# Mutations in a nanobody against the *Corynebacterium aquilae* tail terminator

Target, the tail terminator of *Corynebacterium aquilae*: MTLGMRLVEQHFRTQHPGVMVTHKVPKPRPQTFVRIDQGAAQPVDLVIDRSLVIVQVYAPSLQAAFLLADELRTTMRSIDADCADVFGWVEQAGPQEWADPDLRDTARVQFTGHLYHDNRE

Starting nanobody (the binder, numbered sequentially along its chain): EVQLVESGGGVVQPGGSLRLSCAASGSISRGMVSAWYRQAPGKQRELVALITRGDYTSSADSVKGRFTISRVNAKDTVYLQMNSLRPEDTALYYCYMLAFDRGDYDHYWGQGTLVTVSS

Here is the predicted structure of the unmutated complex.
């Protein structure tokens, strides 16, 4: 698990304690949960990394998935104020439907962004 | 286009104080991160202190309690107050900013200001 994923996971768990946040699809799968995944990470300088973070919201309906995704996207806008090791968040793609064809009764909504963070651990 | 200009370096005796200043030219937004780095002869460049957009600060262990980074938001000027200076603080001090400029975030370095601590 990358440092950027951990920073986002901890921020979500603190701000949304009733929401299951994970890096893998849980077994058994709950009706609602948030999965954090990572694309490319790149160093910016000696102490700063930029990580592509992918947030996927699973919910029983598309409306529920979008509502939670909008809450989480708003939570990301303040992450640099709330987390000492996070320097900024730049949204790349806002919430959009990302249906999983293997999950007929589950909606999935995704948003992405670049997390700038301290790379010292 | 954007340039960072450091000032305040000089020669000082051990135990003395200096205040470094860094001003940005051009049209950049408030920095996501502003920082001071230093490089002594024969050594690698190292972080001295940083300040985030949210006013969180972090300093290298070797300077904690002696150096303080600060910023004046209205002027986008970043300062490094250096107290209780030691010979091992002798280095070229560089200003750094990660800031928004013309559609994207990019990093900027100053040319450096020399600090010499000697008897």
């Amino acid at each position: 698990m990358t440092l950027g994923m951990r920073l986002v996971e901890q921020h979500f768990r603190t701000q949304h304690p009733g929401v299951m946040v994970t890096h893998k699809v849980p077994k058994p799968r709950p009706q609602t949960f948030v999965r954090i995944d990572q694309g490319a990470a790149q160093p910016v300088d000696l102490v700063i990394d930029r990580s592509l973070v992918i947030v996927q919201v699973y919910a029983p309906s598309l409306q529920a998935a979008f509502l939670l995704a909008d809450e989480l996207r708003t939570t990301m806008r303040s992450i640099d104020a709330d987390c000492a090791d996070v320097f900024g968040w730049v949204e790349q793609a806002g919430p959009q439907e990302w249906a999983d064809p293997d999950l007929r009764d589950t909606a999935r909504v995704q948003f992405t962004g670049h997390l700038y963070h301290d790379n010292r651990e | 286009e954007v340039q960072l200009v450091e000032s305040g370096g000089g020669v000082v005796q051990p135990g003395g104080s200096l205040r470094l200043s860094c001003a940005a030219s051009g049209s950049i937004s408030r920095g996501m991160v502003s920082a001071w780095y230093r490089q002594a002869p024969g050594k690698q460049r190292e972080l001295v202190a940083l300040i985030t957009r949210g006013d969180y600060t972090s300093s290298a262990d070797s300077v904690k309690g002696r150096f303080t980074i600060s910023r004046v938001n209205a002027k986008d000027t970043v300062y490094l107050q250096m107290n209780s200076l030691r010979p091992e603080d002798t280095a070229l001090y560089y200003c750094y900013m990660l800031a928004f400029d013309r559609g994207d975030y990019d990093h900027y370095w100053g040319q450096g200001t020399l600090v010499t601590v000697s008897s």

All structures and effects on binding were computational predictions, and none was measured.

## Round 1: M32L + R53K + Y105E

In the starting binder, the first template, M32 (CDR1) lay against target F87, G88 and Y116. Binder R53 (CDR2) formed a salt bridge with target D80, and binder Y105 (CDR3) touched target V90. Together, M32L + R53K + Y105E were predicted to be unfavorable for binding. The variant could not be placed reliably on the target, and no single mutation could be blamed.

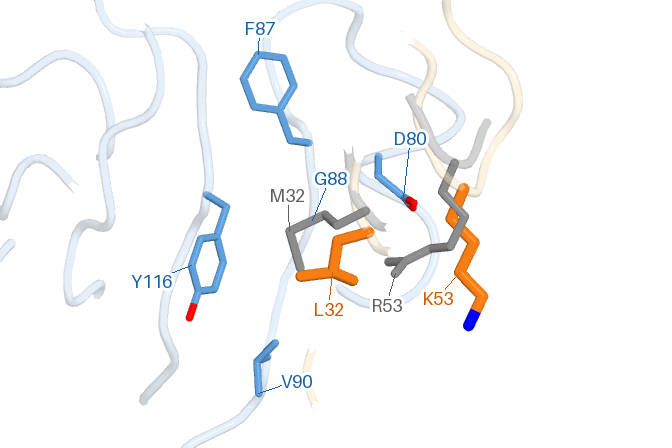
M32L and R53K near target D80, F87, G88, V90 and Y116, with old side chains gray, new ones orange and target residues blue. Dashes in these pictures mark polar contacts in a single prediction; a bond that most other predictions lack is treated as absent in the text.

## Round 2: V33F

Binder V33, in CDR1, contacted the hydrophobic strand residues I48 and F87 of the target. When V33F was applied, predicted binding fell sharply. No dependable bound structure emerged. A phenyl ring was probably too large for the space that valine filled.

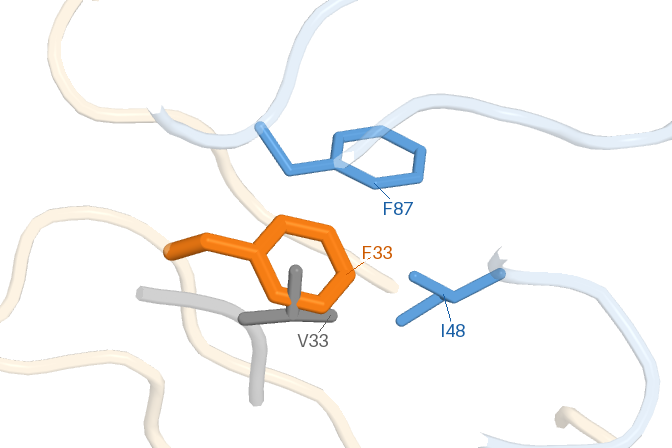
V33F beside target I48 and F87.

## Round 3: M32L

M32L alone replaced the binder methionine that rested on target F87, G88 and Y116. It made the binder engage the target less well in the prediction. The binding position was again uncertain. Branched leucine may have followed this surface less easily than the longer, flexible methionine.

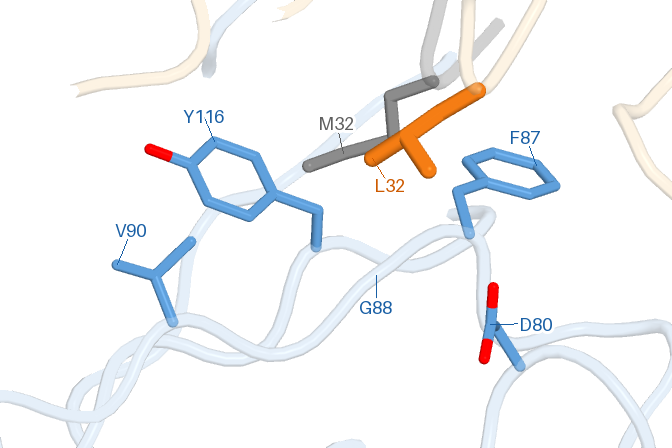
M32L with target D80, F87, G88, V90 and Y116.

## Round 4: Y56H + H107Q

Binder Y56 (CDR2) touched A84 in a target loop, and binder H107 (CDR3) hydrogen-bonded to the backbone of target V44. The Y56H + H107Q variant was predicted to perform better than the template, and replaced it. H56 kept the contact with target A84, while Q107 kept the hydrogen bond and also nestled against target V44. A flexible amide may have fitted that strand more closely, but the two mutations were not separated.

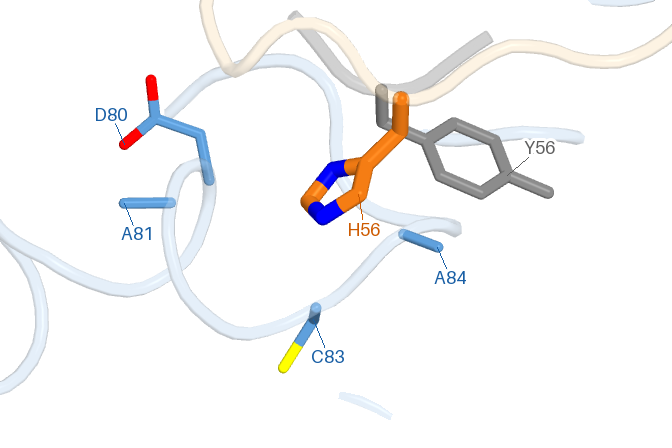
Y56H near target D80, A81, C83 and A84.

## Round 5: Y105E

Binder Y105 leaned on target V90. Y105E was computed to be neutral for binding and was not kept. The glutamate formed a salt bridge with target R50 and hydrogen-bonded to target Y116, and binder F100 reached target V90. However, binder M32 lost target G88, and binder L98 lost target Y116. The polar gains plausibly just offset the lost packing.

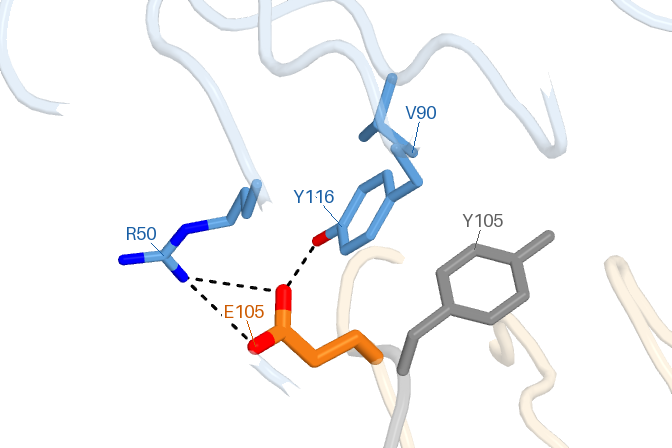
Y105E among target R50, V90 and Y116.

## Round 6: M32N + D104E + Q107F

Binder M32 covered target F87, G88 and Y116, binder D104 (CDR3) had no stable partner, and binder Q107 bonded to the target V44 backbone. With M32N + D104E + Q107F applied, predicted binding went down. N32 and E104 hydrogen-bonded to target D80 and Y116, respectively, but the methionine's packing disappeared and F107 touched target V44 without a hydrogen bond. Binder V33 and L98 also left target I48. The new bonds apparently did not repay these losses.

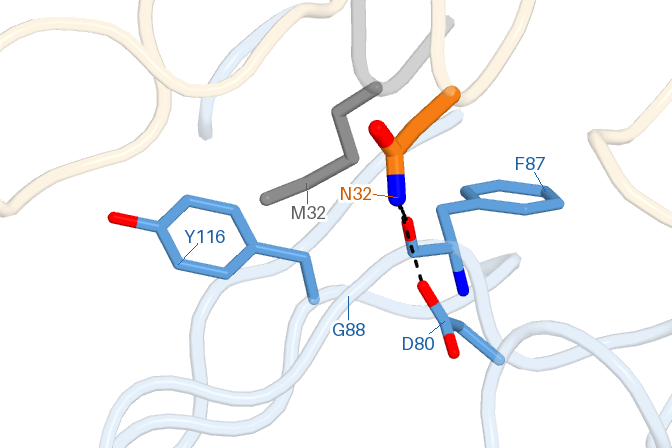
M32N with target D80, F87, G88 and Y116.

## Round 7: M32L + V33A + Y105E

Binder M32 met target F87, G88 and Y116, binder V33 met target I48 and F87, and binder Y105 met target V90. M32L + V33A + Y105E made the design a poorer binder in the model. L32 retained only target Y116 and A33 only target F87, although E105 again paired with target R50. Since Y105E alone had been neutral, thinner hydrophobic coverage by CDR1 was the likelier cause.

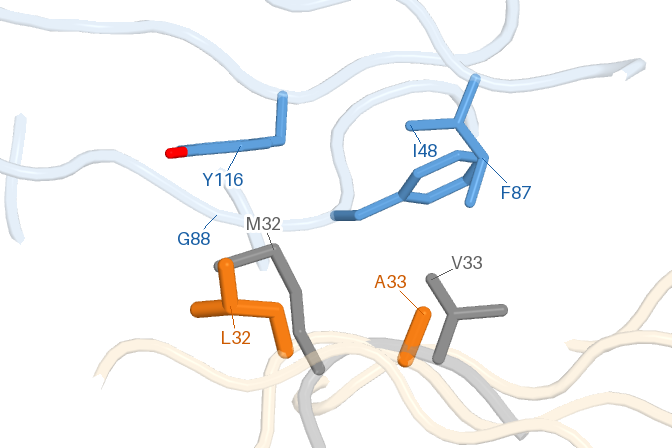
M32L and V33A near target I48, F87, G88 and Y116.

## Round 8: R53L + Y96L

Binder R53 was paired with target D80, and binder Y96, at the base of CDR3, lay against target D45 and I48. The R53L + Y96L variant performed far worse than the template in the prediction. L53 only grazed target D80, L96 scarcely reached target D45, and binder V33 lost target I48. Removing either the charge pair or the broad aromatic contact could have been responsible.

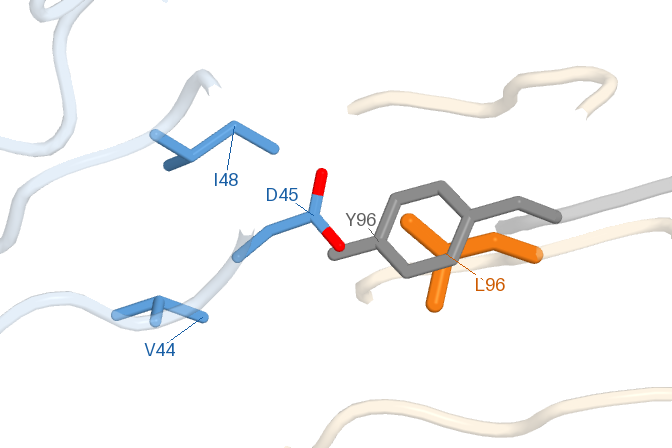
Y96L beside target V44, D45 and I48.

## Round 9: V33W + R53Y + H56D

Binder V33 sat against target I48 and F87, binder R53 bridged to target D80, and binder H56 touched target A84. V33W + R53Y + H56D was predicted to be strongly unfavorable for binding. The modelled complex was too uncertain to assign contacts. Given the V33F result, the still larger tryptophan may have been enough, although the CDR2 mutations also made the charge less suited to target D80.

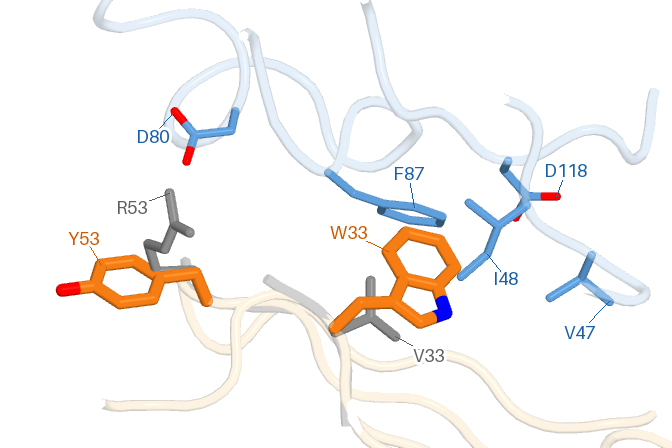
V33W and R53Y near target V47, I48, D80, F87 and D118, with the variant laid onto the earlier design's pose.

## Round 10: M32L

M32L was repeated on the template carrying Y56H + H107Q, where binder M32 still touched target F87, G88 and Y116. With this mutation applied, computed binding went down. Leucine reached target G88 and Y116 but not F87, consistent with a shorter side chain covering less of the patch.

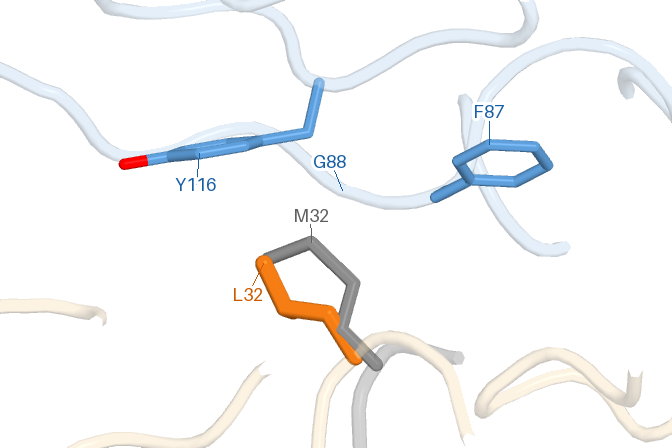
M32L against target F87, G88 and Y116.

## Round 11: Y96F

Y96F removed the hydroxyl from the binder ring that rested on target D45 and I48. The binder was predicted to bind no differently, and the template was retained. F96 kept both contacts, though binder V33 lost target I48. The ring therefore seemed to matter more than the hydroxyl, which had hydrogen-bonded to target D45 in the starting design but not in this template.

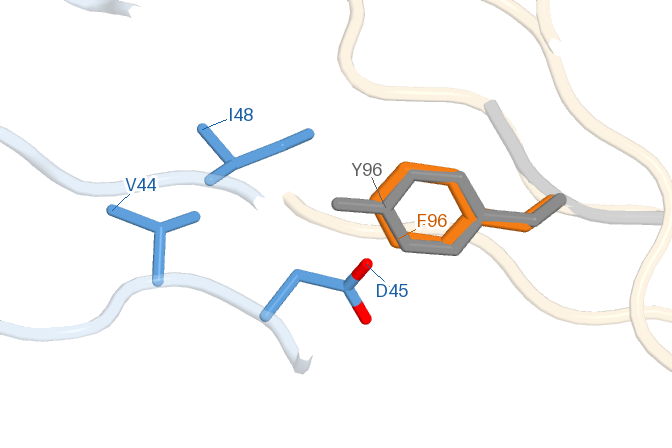
Y96F with target V44, D45 and I48.

## Round 12: G54A

Binder G54, in CDR2, made no lasting contact with the target. The G54A variant was predicted to outperform the template and was carried forward. The new methyl group met A81 in a target helix, and neighboring binder H56 also gained contact with that residue. Alanine probably filled a small gap and may have steadied the loop.

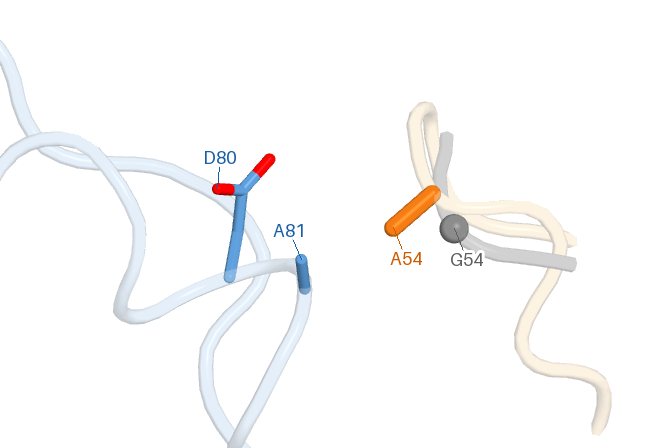
G54A beside target D80 and A81.

## Round 13: L98I + Y105I

In CDR3, binder L98 contacted target V44, I48 and Y116, while binder Y105 contacted target V90. L98I + Y105I was computed to be unfavorable for binding. I98 lost target V44, and I105 touched target Y116 instead of V90. Binder F100 picked up target V90, but binder Y96 lost target I48 and binder H56 lost target A81. Branching close to the backbone may have shortened the reach of both side chains.

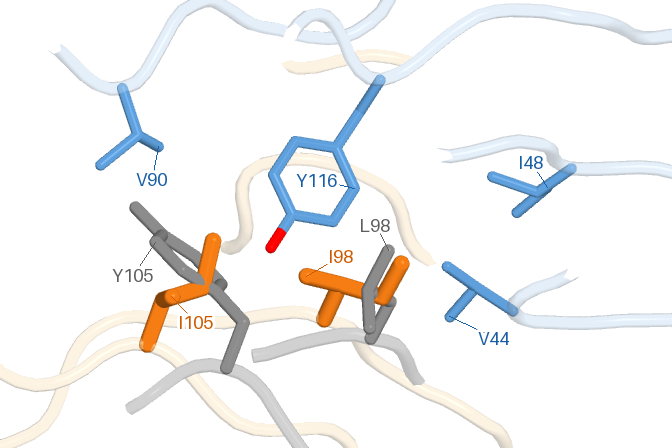
L98I and Y105I among target V44, I48, V90 and Y116.

## Round 14: G31I + M32L + F100D

Binder G31 (CDR1) and F100 (CDR3) had no consistent target contacts, whereas binder M32 touched target F87, G88 and Y116. When G31I + M32L + F100D was applied, predicted binding went up, and this variant became the template. D100 lay against target V90 and Y116 and hydrogen-bonded to the latter. Binder Y105 shifted from target V90 toward V44 and R50, and binder A54 reached target D80.

I31 found no steady partner, and L32 kept only target Y116. Because M32L alone had been unfavorable, the new CDR3 contacts were a plausible source of the gain, but none of the mutations was isolated in this background.

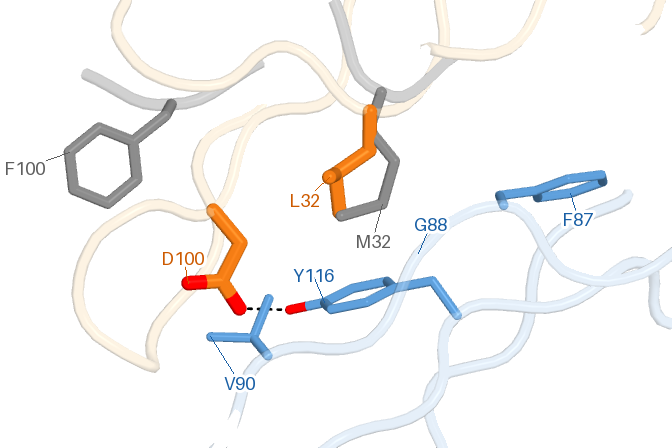
M32L and F100D near target F87, G88, V90 and Y116.

## Round 15: H56F

Binder H56 now hydrogen-bonded to the backbone of target D80 and A81 and touched target A84. H56F left the binder's predicted binding about the same and was not adopted. Phenylalanine spread over target A81, C83 and A84 but could not make the hydrogen bonds, and binder A54 lost its contacts. Broader nonpolar contact seemingly balanced those losses.

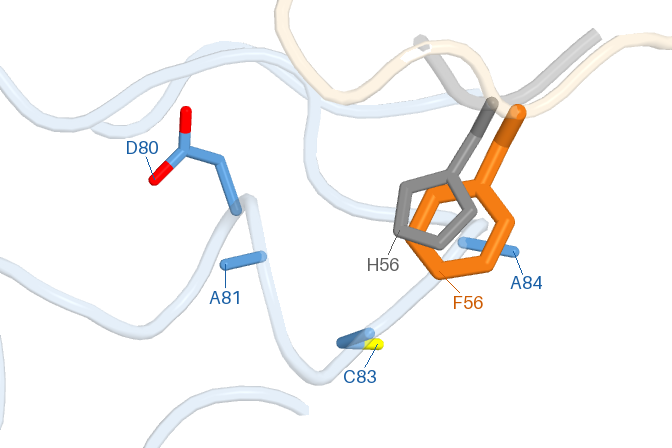
H56F with target D80, A81, C83 and A84.

## Round 16: R30N + D100S

Binder R30 (CDR1) only brushed target W89 and V90, while binder D100 touched target V90 and hydrogen-bonded to target Y116. The R30N + D100S variant performed on par with the template in the model and was set aside. N30 made no stable contact, and S100 lost target V90 but preserved the bond to Y116. This suggested that position 100 could use a small hydrogen-bonding group with or without a charge.

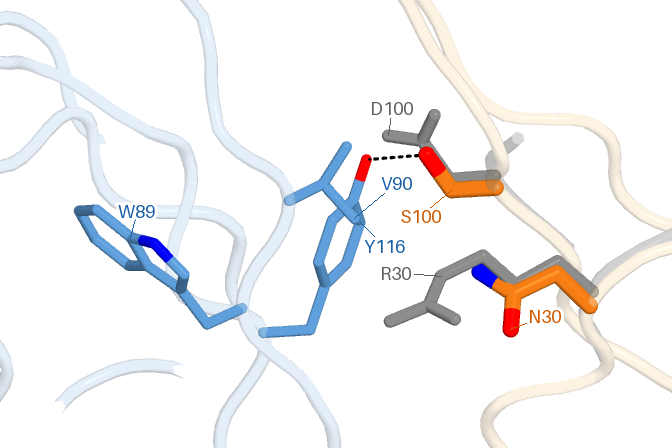
D100S and R30N near target W89, V90 and Y116.

## Round 17: D104S

In this template, binder D104 formed a salt bridge with target R50. D104S was predicted to be neutral for binding and was not retained. Serine made no steady contact, but the backbone of binder G103 hydrogen-bonded to target R50. That substitute partner may have made the salt bridge dispensable.

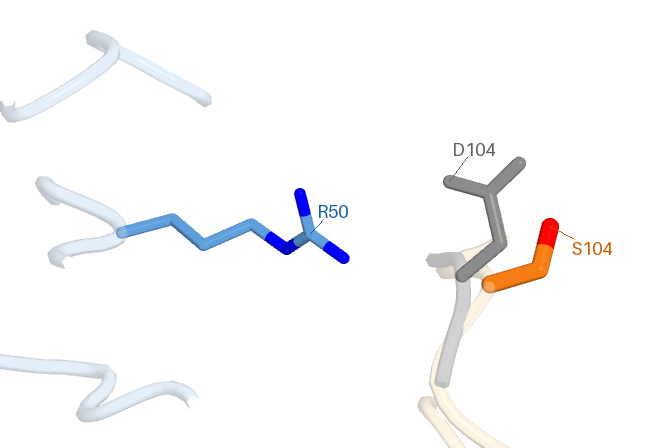
D104S beside target R50.

## Round 18: Y105I

Binder Y105 spanned target V44, R50 and Y116. With Y105I applied, modelled binding went down. Isoleucine reached only target Y116. Binder D100 also lost its hydrogen bond to that residue, and binder L32 and A54 lost target Y116 and D80, respectively. Isoleucine offered neither tyrosine's reach nor the polar bonds of the glutamate tolerated earlier, which probably explained the decline.

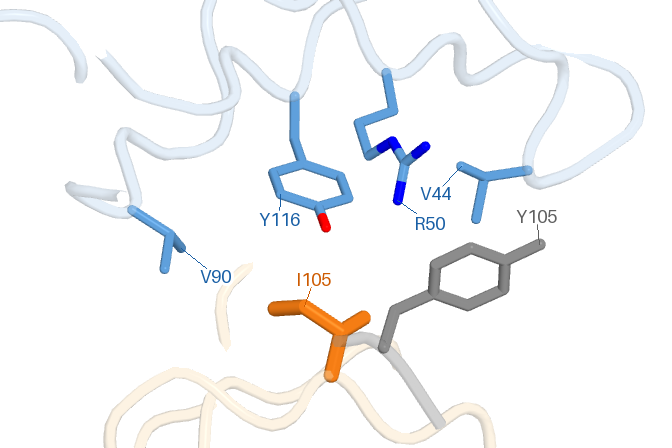
Y105I among target V44, R50, V90 and Y116.

## Round 19: A54K

Binder A54 rested against target D80 and A81. A54K made no clear difference to predicted binding, so alanine stayed. Lysine touched the same residues without forming a salt bridge to target D80. The useful contact probably came from the part of the side chain nearest the backbone.

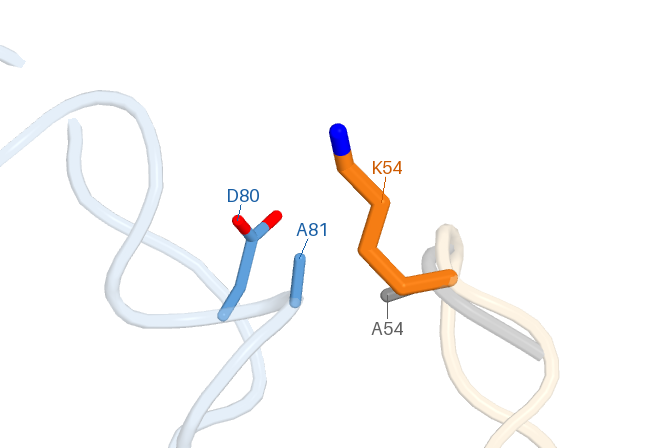
A54K beside target D80 and A81.

## The resulting design

The best design carried G31I + M32L + G54A + Y56H + F100D + H107Q. It was predicted to bind far better than the starting nanobody, with a confidently modelled interface.

Its sequence was: EVQLVESGGGVVQPGGSLRLSCAASGSISRILVSAWYRQAPGKQRELVALITRADHTSSADSVKGRFTISRVNAKDTVYLQMNSLRPEDTALYYCYMLADDRGDYDQYWGQGTLVTVSS

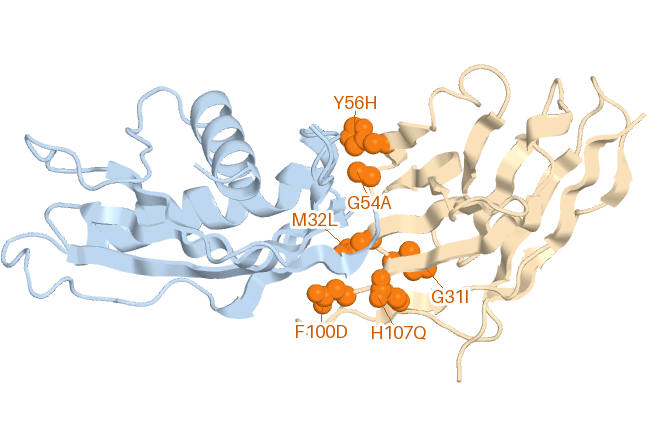
The whole final complex, with the target pale blue, the binder pale orange and side chains that differ from the start as orange spheres.

## What the predictions favored for this target

The predictions favored close hydrophobic coverage of target I48, F87 and Y116. Binder position 33 suited valine: variants with aromatic residues there fared far worse, and alanine covered less. Leucine at binder 98 and an aromatic ring at 96, with or without a hydroxyl, accompanied the better designs. Methionine was preferred at binder 32 in single comparisons, and leucine succeeded only alongside G31I + F100D.

Around target V44, R50 and Y116, the models favored small hydrogen-bonding residues at binder 100, glutamine at 107 and tyrosine at 105. Glutamate at 105 was tolerated in an earlier template, whereas isoleucine was a substitution to avoid. Salt bridges to target R50 brought no clear predicted advantage.

Near target D80 to A84, the predictions favored alanine or lysine over glycine at binder 54, and histidine or phenylalanine served equally at 56. Every variant replacing binder R53 fared worse, but each carried other mutations and its salt bridge was absent from the final model, so its importance remained uncertain.

Binder Y37, L47, L50, T52 and S58 completed the interface with target D45, L46, V47, F87 and R120, but were never varied. Overall, the predictions favored filling small gaps and adding hydrogen bonds while preserving the existing hydrophobic fit.